Biochemist: The target is transcription elongation factor Spt5 from Nitrososphaerota, possibly a single domain of it.

Target sequence: MATPASDSKFFAIRTTGGQERVVAGQIQVRVKAKKIGIRSVMVLDSFKGYIIVEAPDSNVAYEALASIRHVRGQIRGDLPFKDIEGYLVKKPVVSELSVDDTVEVIAGPFKSMKAKIMRVDYEKQEATVVLLDSPYQIPVTVDANYLKKVAH

Starting binder: QDDDSDRLTIYLFGPDDDDAIVIDFYSDDFDNDNEEGFERVVAKAAEAAKKIDPKLADEVLEEAKQAKGNNLEFIPFALRLFLRRALLNQ

Modelled complex:
Amino acid sequence: MATPASDSKFFAIRTTGGQERVVAGQIQVRVKAKKIGIRSVMVLDSFKGYIIVEAPDSNVAYEALASIRHVRGQIRGDLPFKDIEGYLVKKPVVSELSVDDTVEVIAGPFKSMKAKIMRVDYEKQEATVVLLDSPYQIPVTVDANYLKKVAH
Amino acid sequence: QDDDSDRLTIYLFGPDDDDAIVIDFYSDDFDNDNEEGFERVVAKAAEAAKKIDPKLADEVLEEAKQAKGNNLEFIPFALRLFLRRALLNQ
């Protein structure tokens, strides 16, 4: 059995993009008024459309979210923290990139496209890539933080 | 002077406080080469954590300082505190 005072779980809550802080403020009001036992709410500006709620279990998290606007209603059980680690930690993504690496664009106008690294600028934290999903091999320069290395 | 830095906001709910303790962290605060920025983040988190659980906050804070050279350098300090608390109780 888990110890009652020590258990905390983290739940990713989907929100309307841009409303994350409004939702966090509404949670604060509700938690205070109803004495709901959540421990924290986290908003990371680069993690759009989500907030993270720390609570002892999903029932407490659901109670904190009841009747709050802009919540889209998906609460995962245990959040595997590694799934969002790339958004929560400013790591030197550019230092992990090499020429000829295959990457996925995770933000910006080319989001979800695969690309190949042609050049890396470590000082500017930029990479020039060629989009693999396009029949034209046109190089584009993007913020390295918008790139995620593919396992291949 | 810093403009448009990425921001992490943490709302901490204490047992005796009517309002959440709100802490803002910015991307410059997490720069690996900015020791003064990291120290400010640690100080902000330590002050906030004492209001929630002084004993647990002290233990988690010390562990975060000791582990800053590993994965915890890349995780915002406040999230490291929550992660370590969950791990310590599993």

Structural biologist: Every structure and binding outcome here is predicted by computation, and none is measured.

Biochemist: The first mutant is Asp19Glu, in a binder loop where the aspartate forms a salt bridge with target Lys32. What happens?

Structural biologist: It is predicted to be neutral. Glu19 gives up the bridge and only grazes target Gln28, so that charge pair seems dispensable. The starting design remains the incumbent.

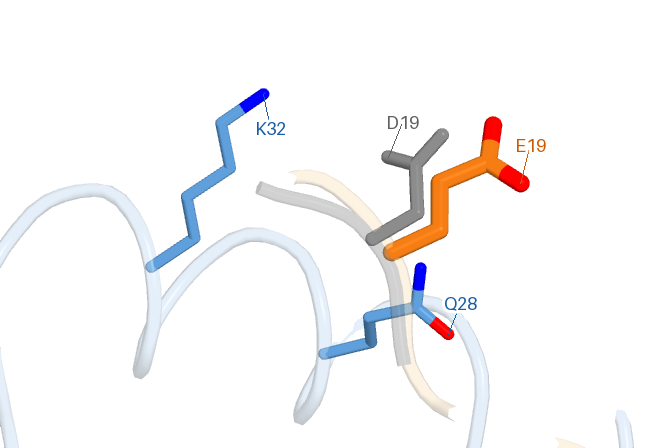
Asp19Glu beside target Gln28 and Lys32, with the old side chain gray, the new one orange and target residues blue. Throughout, dashed lines are the polar contacts of just the one model drawn; the text follows the consensus of the predictions, so the two can differ.

Biochemist: What about Pro76Ile, in the binder's third helix? The proline rests against target Val89.

Structural biologist: That ranks better and becomes the incumbent. Ile76 lies against target Glu85 instead. Isoleucine restores a backbone NH and offers more nonpolar surface, which may help this helix settle against the target.

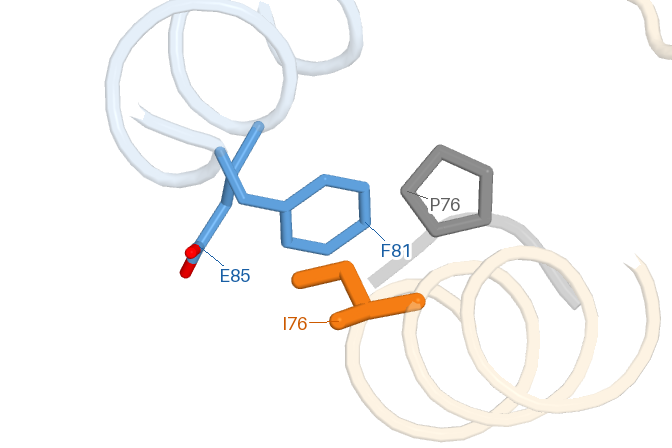
Pro76Ile with target Phe81 and Glu85, the old binder overlaid on the new pose.

Biochemist: Next is Arg7Pro/Arg80Ser. Arg7, in the binder's first strand, lies against target Arg21 despite their like charges, and holds target Asp45 by a backbone hydrogen bond and a salt bridge. Arg80, in the third helix, contacts target Phe81 and pairs with Glu85.

Structural biologist: A large predicted loss, so neither is kept. No reliable binding arrangement emerges. Proline lacks the NH used in strand pairing, and serine is short and uncharged, so either could be responsible.

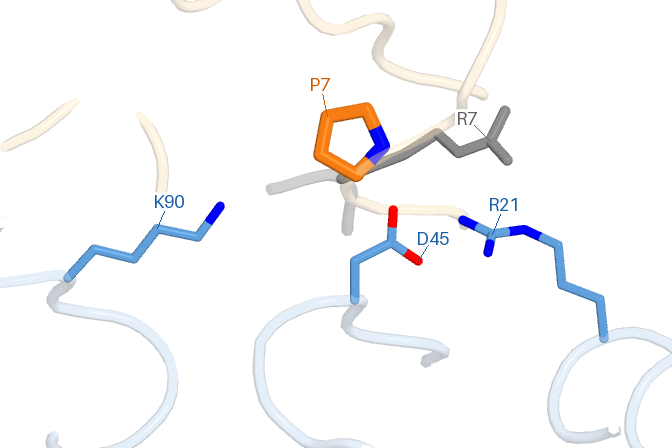
Arg7Pro with target Arg21, Asp45 and Lys90.

Biochemist: And Asp3Tyr/Tyr11Leu? Binder Asp3 is in a loop with no lasting target contact. Tyr11, in the first strand, touches target Ala24 and Val41 and pairs with the Val41 backbone.

Structural biologist: The pair is predicted to be beneficial, and both carry forward. Leu11 keeps the backbone pairing and sits against target Ala24 and Gln28, while Tyr3 stays unengaged. The binder repositions, and its Asp6 loses hydrogen bonds to target Asp45 and Ser46. Leucine may fit better beside that target helix, though neither replacement is tested alone.

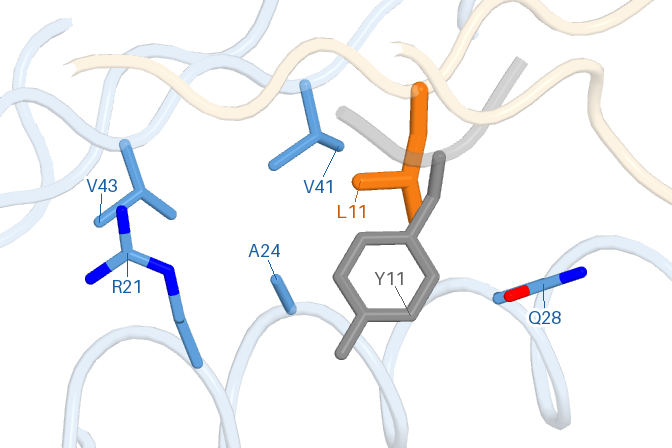
Tyr11Leu among target Arg21, Ala24, Gln28, Val41 and Val43.

Biochemist: How does Leu87Arg fare? That loop leucine, near the binder's C-terminus, has no consistent contact with the target.

Structural biologist: It ranks worse and is dropped. The binder shifts, its Asp6 regains a hydrogen bond to target Ser46, and Arg87 ends up near target Arg39. Repulsion between the arginines may contribute.

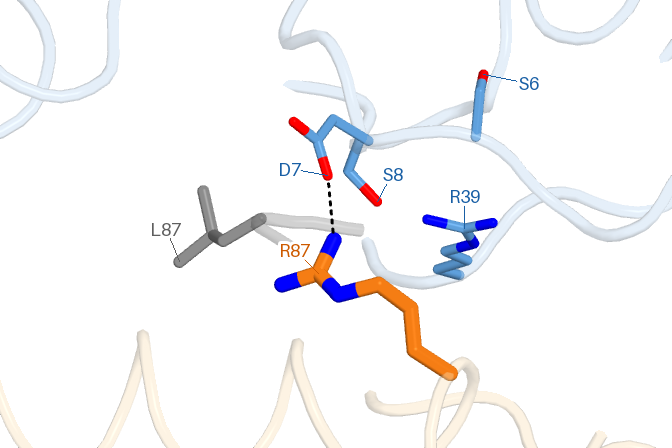
Leu87Arg with target Ser6, Asp7, Ser8 and Arg39, the old binder overlaid on the new pose.

Biochemist: Then Lys55Tyr/Arg80Thr. Lys55, in the binder's second helix, is off the interface, while Arg80 engages target Phe81 and Glu85.

Structural biologist: Strongly deleterious in the prediction, so the incumbent stays. Tyr55 touches nothing steadily, and Thr80 just brushes target Met42. The binder moves: its Phe77 and Arg84 find contacts, but Leu72, Ile76 and Leu83 lose their hold on target Leu88, Glu85 and Phe10, respectively. Both mutants lacking Arg80 fare badly, suggesting that it anchors the helix, although each carries another replacement.

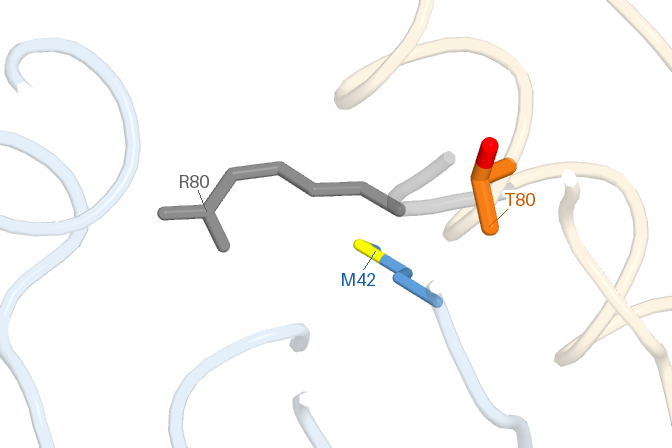
Arg80Thr with target Met42, the old binder overlaid on the new pose.

Biochemist: What of Phe30Tyr/Ile75Phe? The binder's loop residue Phe30 leans on target Leu88, and Ile75, in the third helix, has no steady partner in the incumbent.

Structural biologist: The ranking hardly moves, and neither is adopted. Tyr30 keeps its contact and adds a hydrogen bond to the Leu88 backbone. Binder Phe75 and Leu79 also reach Leu88, while Leu72 lets go, so the contacts may simply be redistributed.

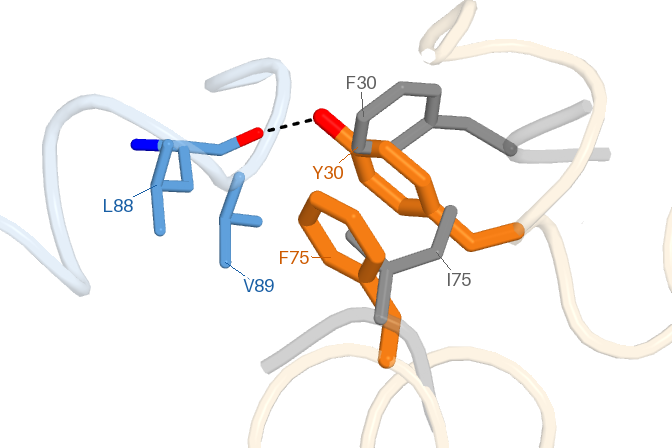
Phe30Tyr/Ile75Phe with target Leu88 and Val89.

Biochemist: Leu8Ile alters the binder's first strand, where the leucine nestles against target Leu44 and Leu88. The result?

Structural biologist: A predicted loss, and Leu8 stays. Isoleucine touches the same residues, and binder Leu79 gains Leu88, so the contacts don't explain it. Branching closer to the backbone may fit less comfortably.

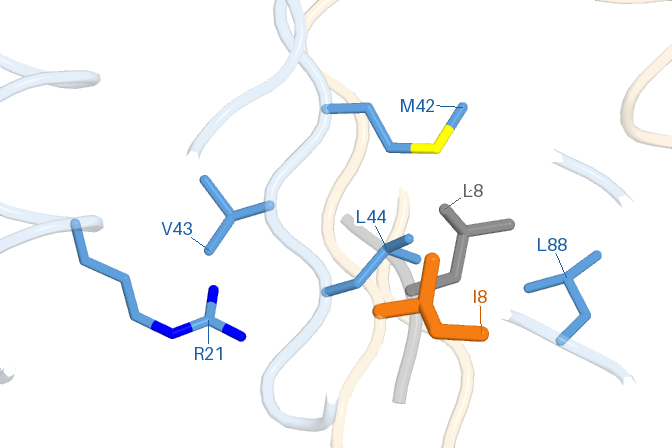
Leu8Ile among target Arg21, Met42, Val43, Leu44 and Leu88.

Biochemist: Now Asp6Leu/Leu87Arg, both in binder loops. Asp6 only skims target Arg21 and Asp45, and Leu87 is unengaged.

Structural biologist: Together they give a predicted gain and form the new incumbent. Leu6 lies along target Arg21, and Arg87 now rests against target Arg39 despite their shared charge. Leu87Arg alone ranks worse in the same background, so Asp6Leu makes the difference, perhaps by removing a negative charge near Asp45 and covering the nonpolar stem of Arg21. Whether Arg87 helps is unresolved.

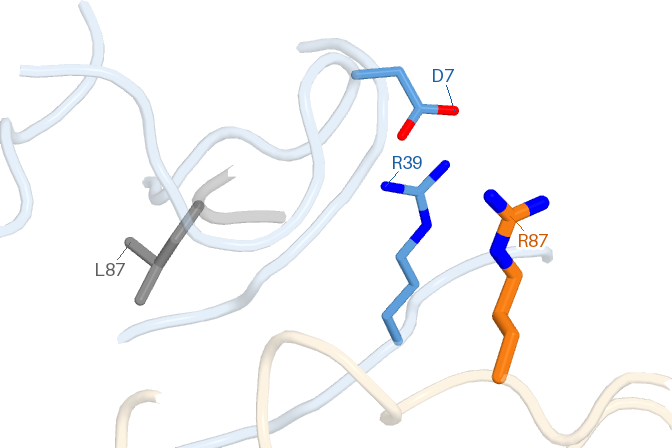
Leu87Arg with target Asp7 and Arg39, the old binder overlaid on the new pose.

Biochemist: What does Asp2Lys do? The aspartate, in the binder's N-terminal loop, makes no persistent target contact.

Structural biologist: No predicted change to speak of, so it is left out. Lys2 merely brushes target Ser95 and Glu96, probably too loosely for the opposite charge to matter.

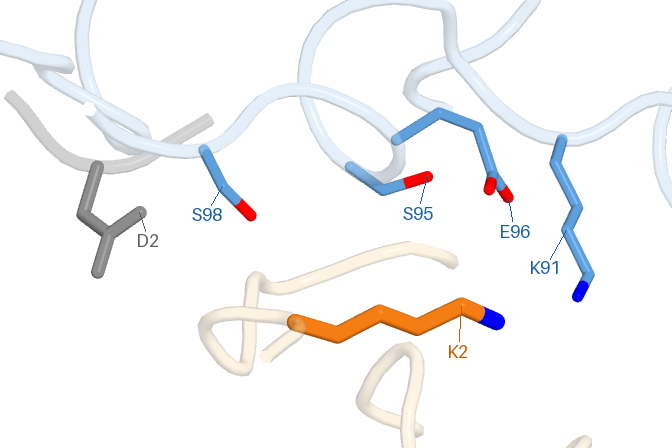
Asp2Lys with target Lys91, Ser95, Glu96 and Ser98, the old binder overlaid on the new pose.

Biochemist: And Phe30Tyr/Asp31Leu? In this incumbent, neither of these binder loop residues holds on to the target.

Structural biologist: This mutant ranks far worse and is discarded. Tyr30 grazes target Leu88, and Leu31 finds no partner. Binder Arg7 loses a hydrogen bond to the Leu88 backbone and gains one with target Asp45. That hardly explains so large a drop. Since an earlier Tyr30 mutant is neutral, Asp31 might support the binder's own loop, but that is a guess.

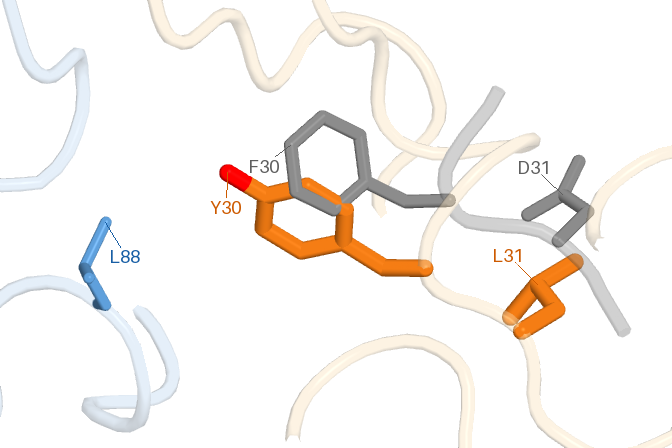
Phe30Tyr/Asp31Leu with target Leu88.

Biochemist: Next, Asp16Ser/Ile75Phe, in a binder loop and the third helix. Neither original residue has a regular target contact.

Structural biologist: The predicted loss is large, and the incumbent stands. Neither new side chain engages, and binder Leu72 loses target Leu88. The neutral mutant containing Phe75 loses that contact too, so the cause is unclear.

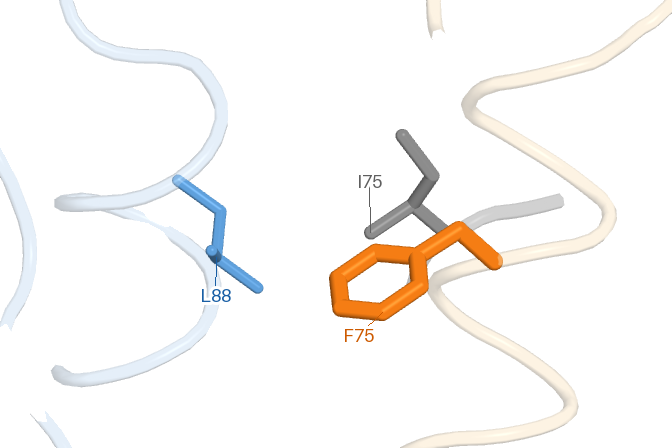
Ile75Phe with target Leu88.

Biochemist: How about Leu79Ile? This leucine in the binder's third helix sits against target Met42 and Phe81.

Structural biologist: It is predicted to be neutral and is not carried forward. Ile79 keeps Phe81 and trades Met42 for Leu88, apparently an even exchange within one hydrophobic patch.

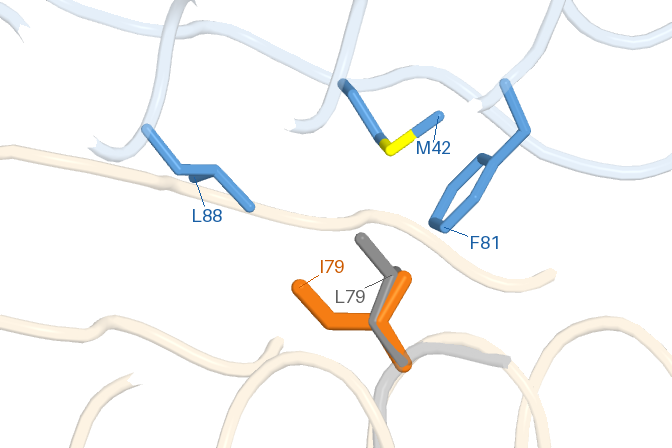
Leu79Ile with target Met42, Phe81 and Leu88.

Biochemist: And Leu72Ile, in the same helix, where leucine touches target Leu88 and Val89?

Structural biologist: It ranks level with the incumbent, which stays. Ile72 retains only Val89, while binder Arg7 gains a hydrogen bond to the Val89 backbone and contact with target Lys91, possibly compensating.

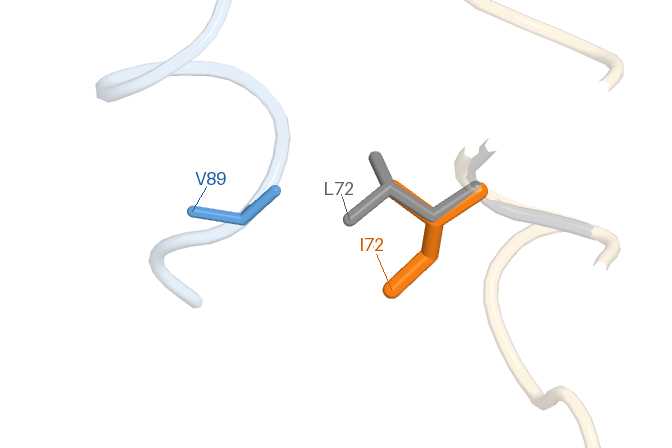
Leu72Ile with target Val89, the old binder overlaid on the new pose.

Biochemist: Arg84Asp reverses a charge on that helix, at a position without a stable target contact. What follows?

Structural biologist: Neither a predicted gain nor a loss, so Arg84 remains. Asp84 just skims target Ala5, suggesting that charge matters little at this fringe.

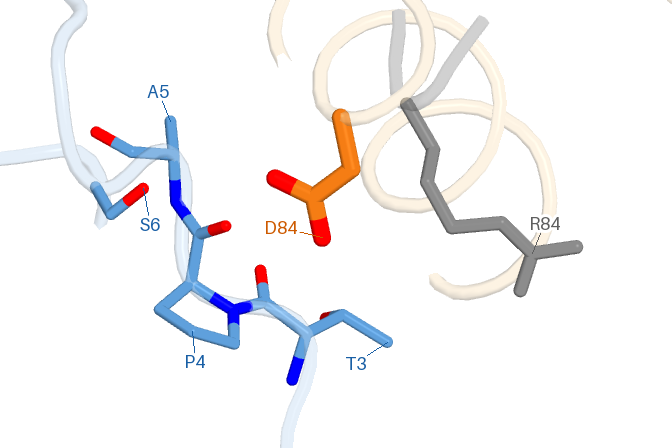
Arg84Asp with target Thr3, Pro4, Ala5 and Ser6.

Biochemist: Consider Phe13Val/Arg87Tyr. Phe13, in the binder's first strand, contacts target Gln28, Val31, Ile38, Arg39, Ser40 and Val41, and pairs with the Arg39 backbone. Binder Arg87 also lies against Arg39.

Structural biologist: That is predicted to be deleterious, and neither is kept. Val13 preserves the backbone pairing but reaches only Val31 and Arg39, while Tyr87 disengages. Valine probably underfills the site the ring occupies, though the change at 87 may share the blame.

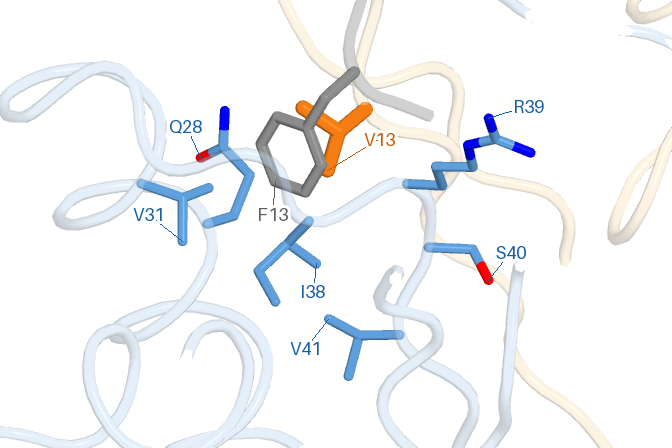
Phe13Val among target Gln28, Val31, Ile38, Arg39, Ser40 and Val41.

Biochemist: What about Asp2Lys/Leu6Gln in the binder's N-terminal loop? Asp2 is free of the target, and Leu6 lies along target Arg21.

Structural biologist: The prediction is neutral, leaving the incumbent in place. Lys2 has no firm contact, while Gln6 still rests on Arg21 and adds hydrogen bonds to it. Position 6 therefore seems to accept an uncharged polar side chain as readily as leucine.

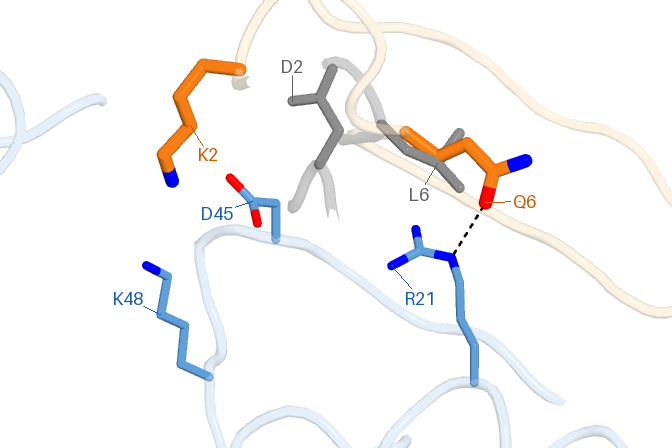
Asp2Lys/Leu6Gln with target Arg21, Asp45 and Lys48.

Biochemist: Which design comes out best overall?

Structural biologist: The one carrying Asp3Tyr/Asp6Leu/Tyr11Leu/Pro76Ile/Leu87Arg. It ranks far better than the start, and its interface is predicted with confidence.

Final binder: QDYDSLRLTILLFGPDDDDAIVIDFYSDDFDNDNEEGFERVVAKAAEAAKKIDPKLADEVLEEAKQAKGNNLEFIIFALRLFLRRARLNQ

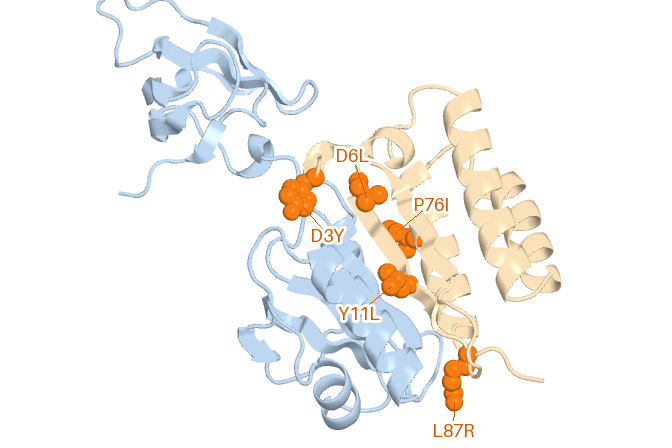
The whole final complex, with the target pale blue, the binder pale orange and side chains that differ from the start as orange spheres.

Biochemist: So what does this target want from a binder?

Structural biologist: The predictions favor a strand that extends the target's sheet, with binder positions 7, 9, 11 and 13 pairing with the backbones of target Asp45, Val43, Val41 and Arg39. Along it, they favor Leu8 against target Leu44 and Leu88, Leu11 beside Ala24 and Gln28, and a large ring at 13 near Val31 and Ile38. Binder Thr9 hydrogen-bonds to target Arg21 and Ile10 covers Met42, though neither is varied. Position 6 appears to suit an uncharged residue that can lie along Arg21.

The third helix supplies the other main surface. Binder Leu72, Leu79 and Leu83 cover the hydrophobic patch formed by target Phe10, Met42, Phe81, Leu88 and Val89, with isoleucine tolerated at 72 or 79. Isoleucine is preferred to proline at 76, and Arg80 appears worth keeping for its reach to target Phe81 and Glu85.

The predictions argue against isoleucine at 8, and against Arg87 while Asp6 remains. Less certainly, since the evidence comes from paired replacements, they discourage proline at 7, short side chains at 13 or 80, and replacing the binder's Asp16 or Asp31, even though neither of those aspartates steadily touches the target.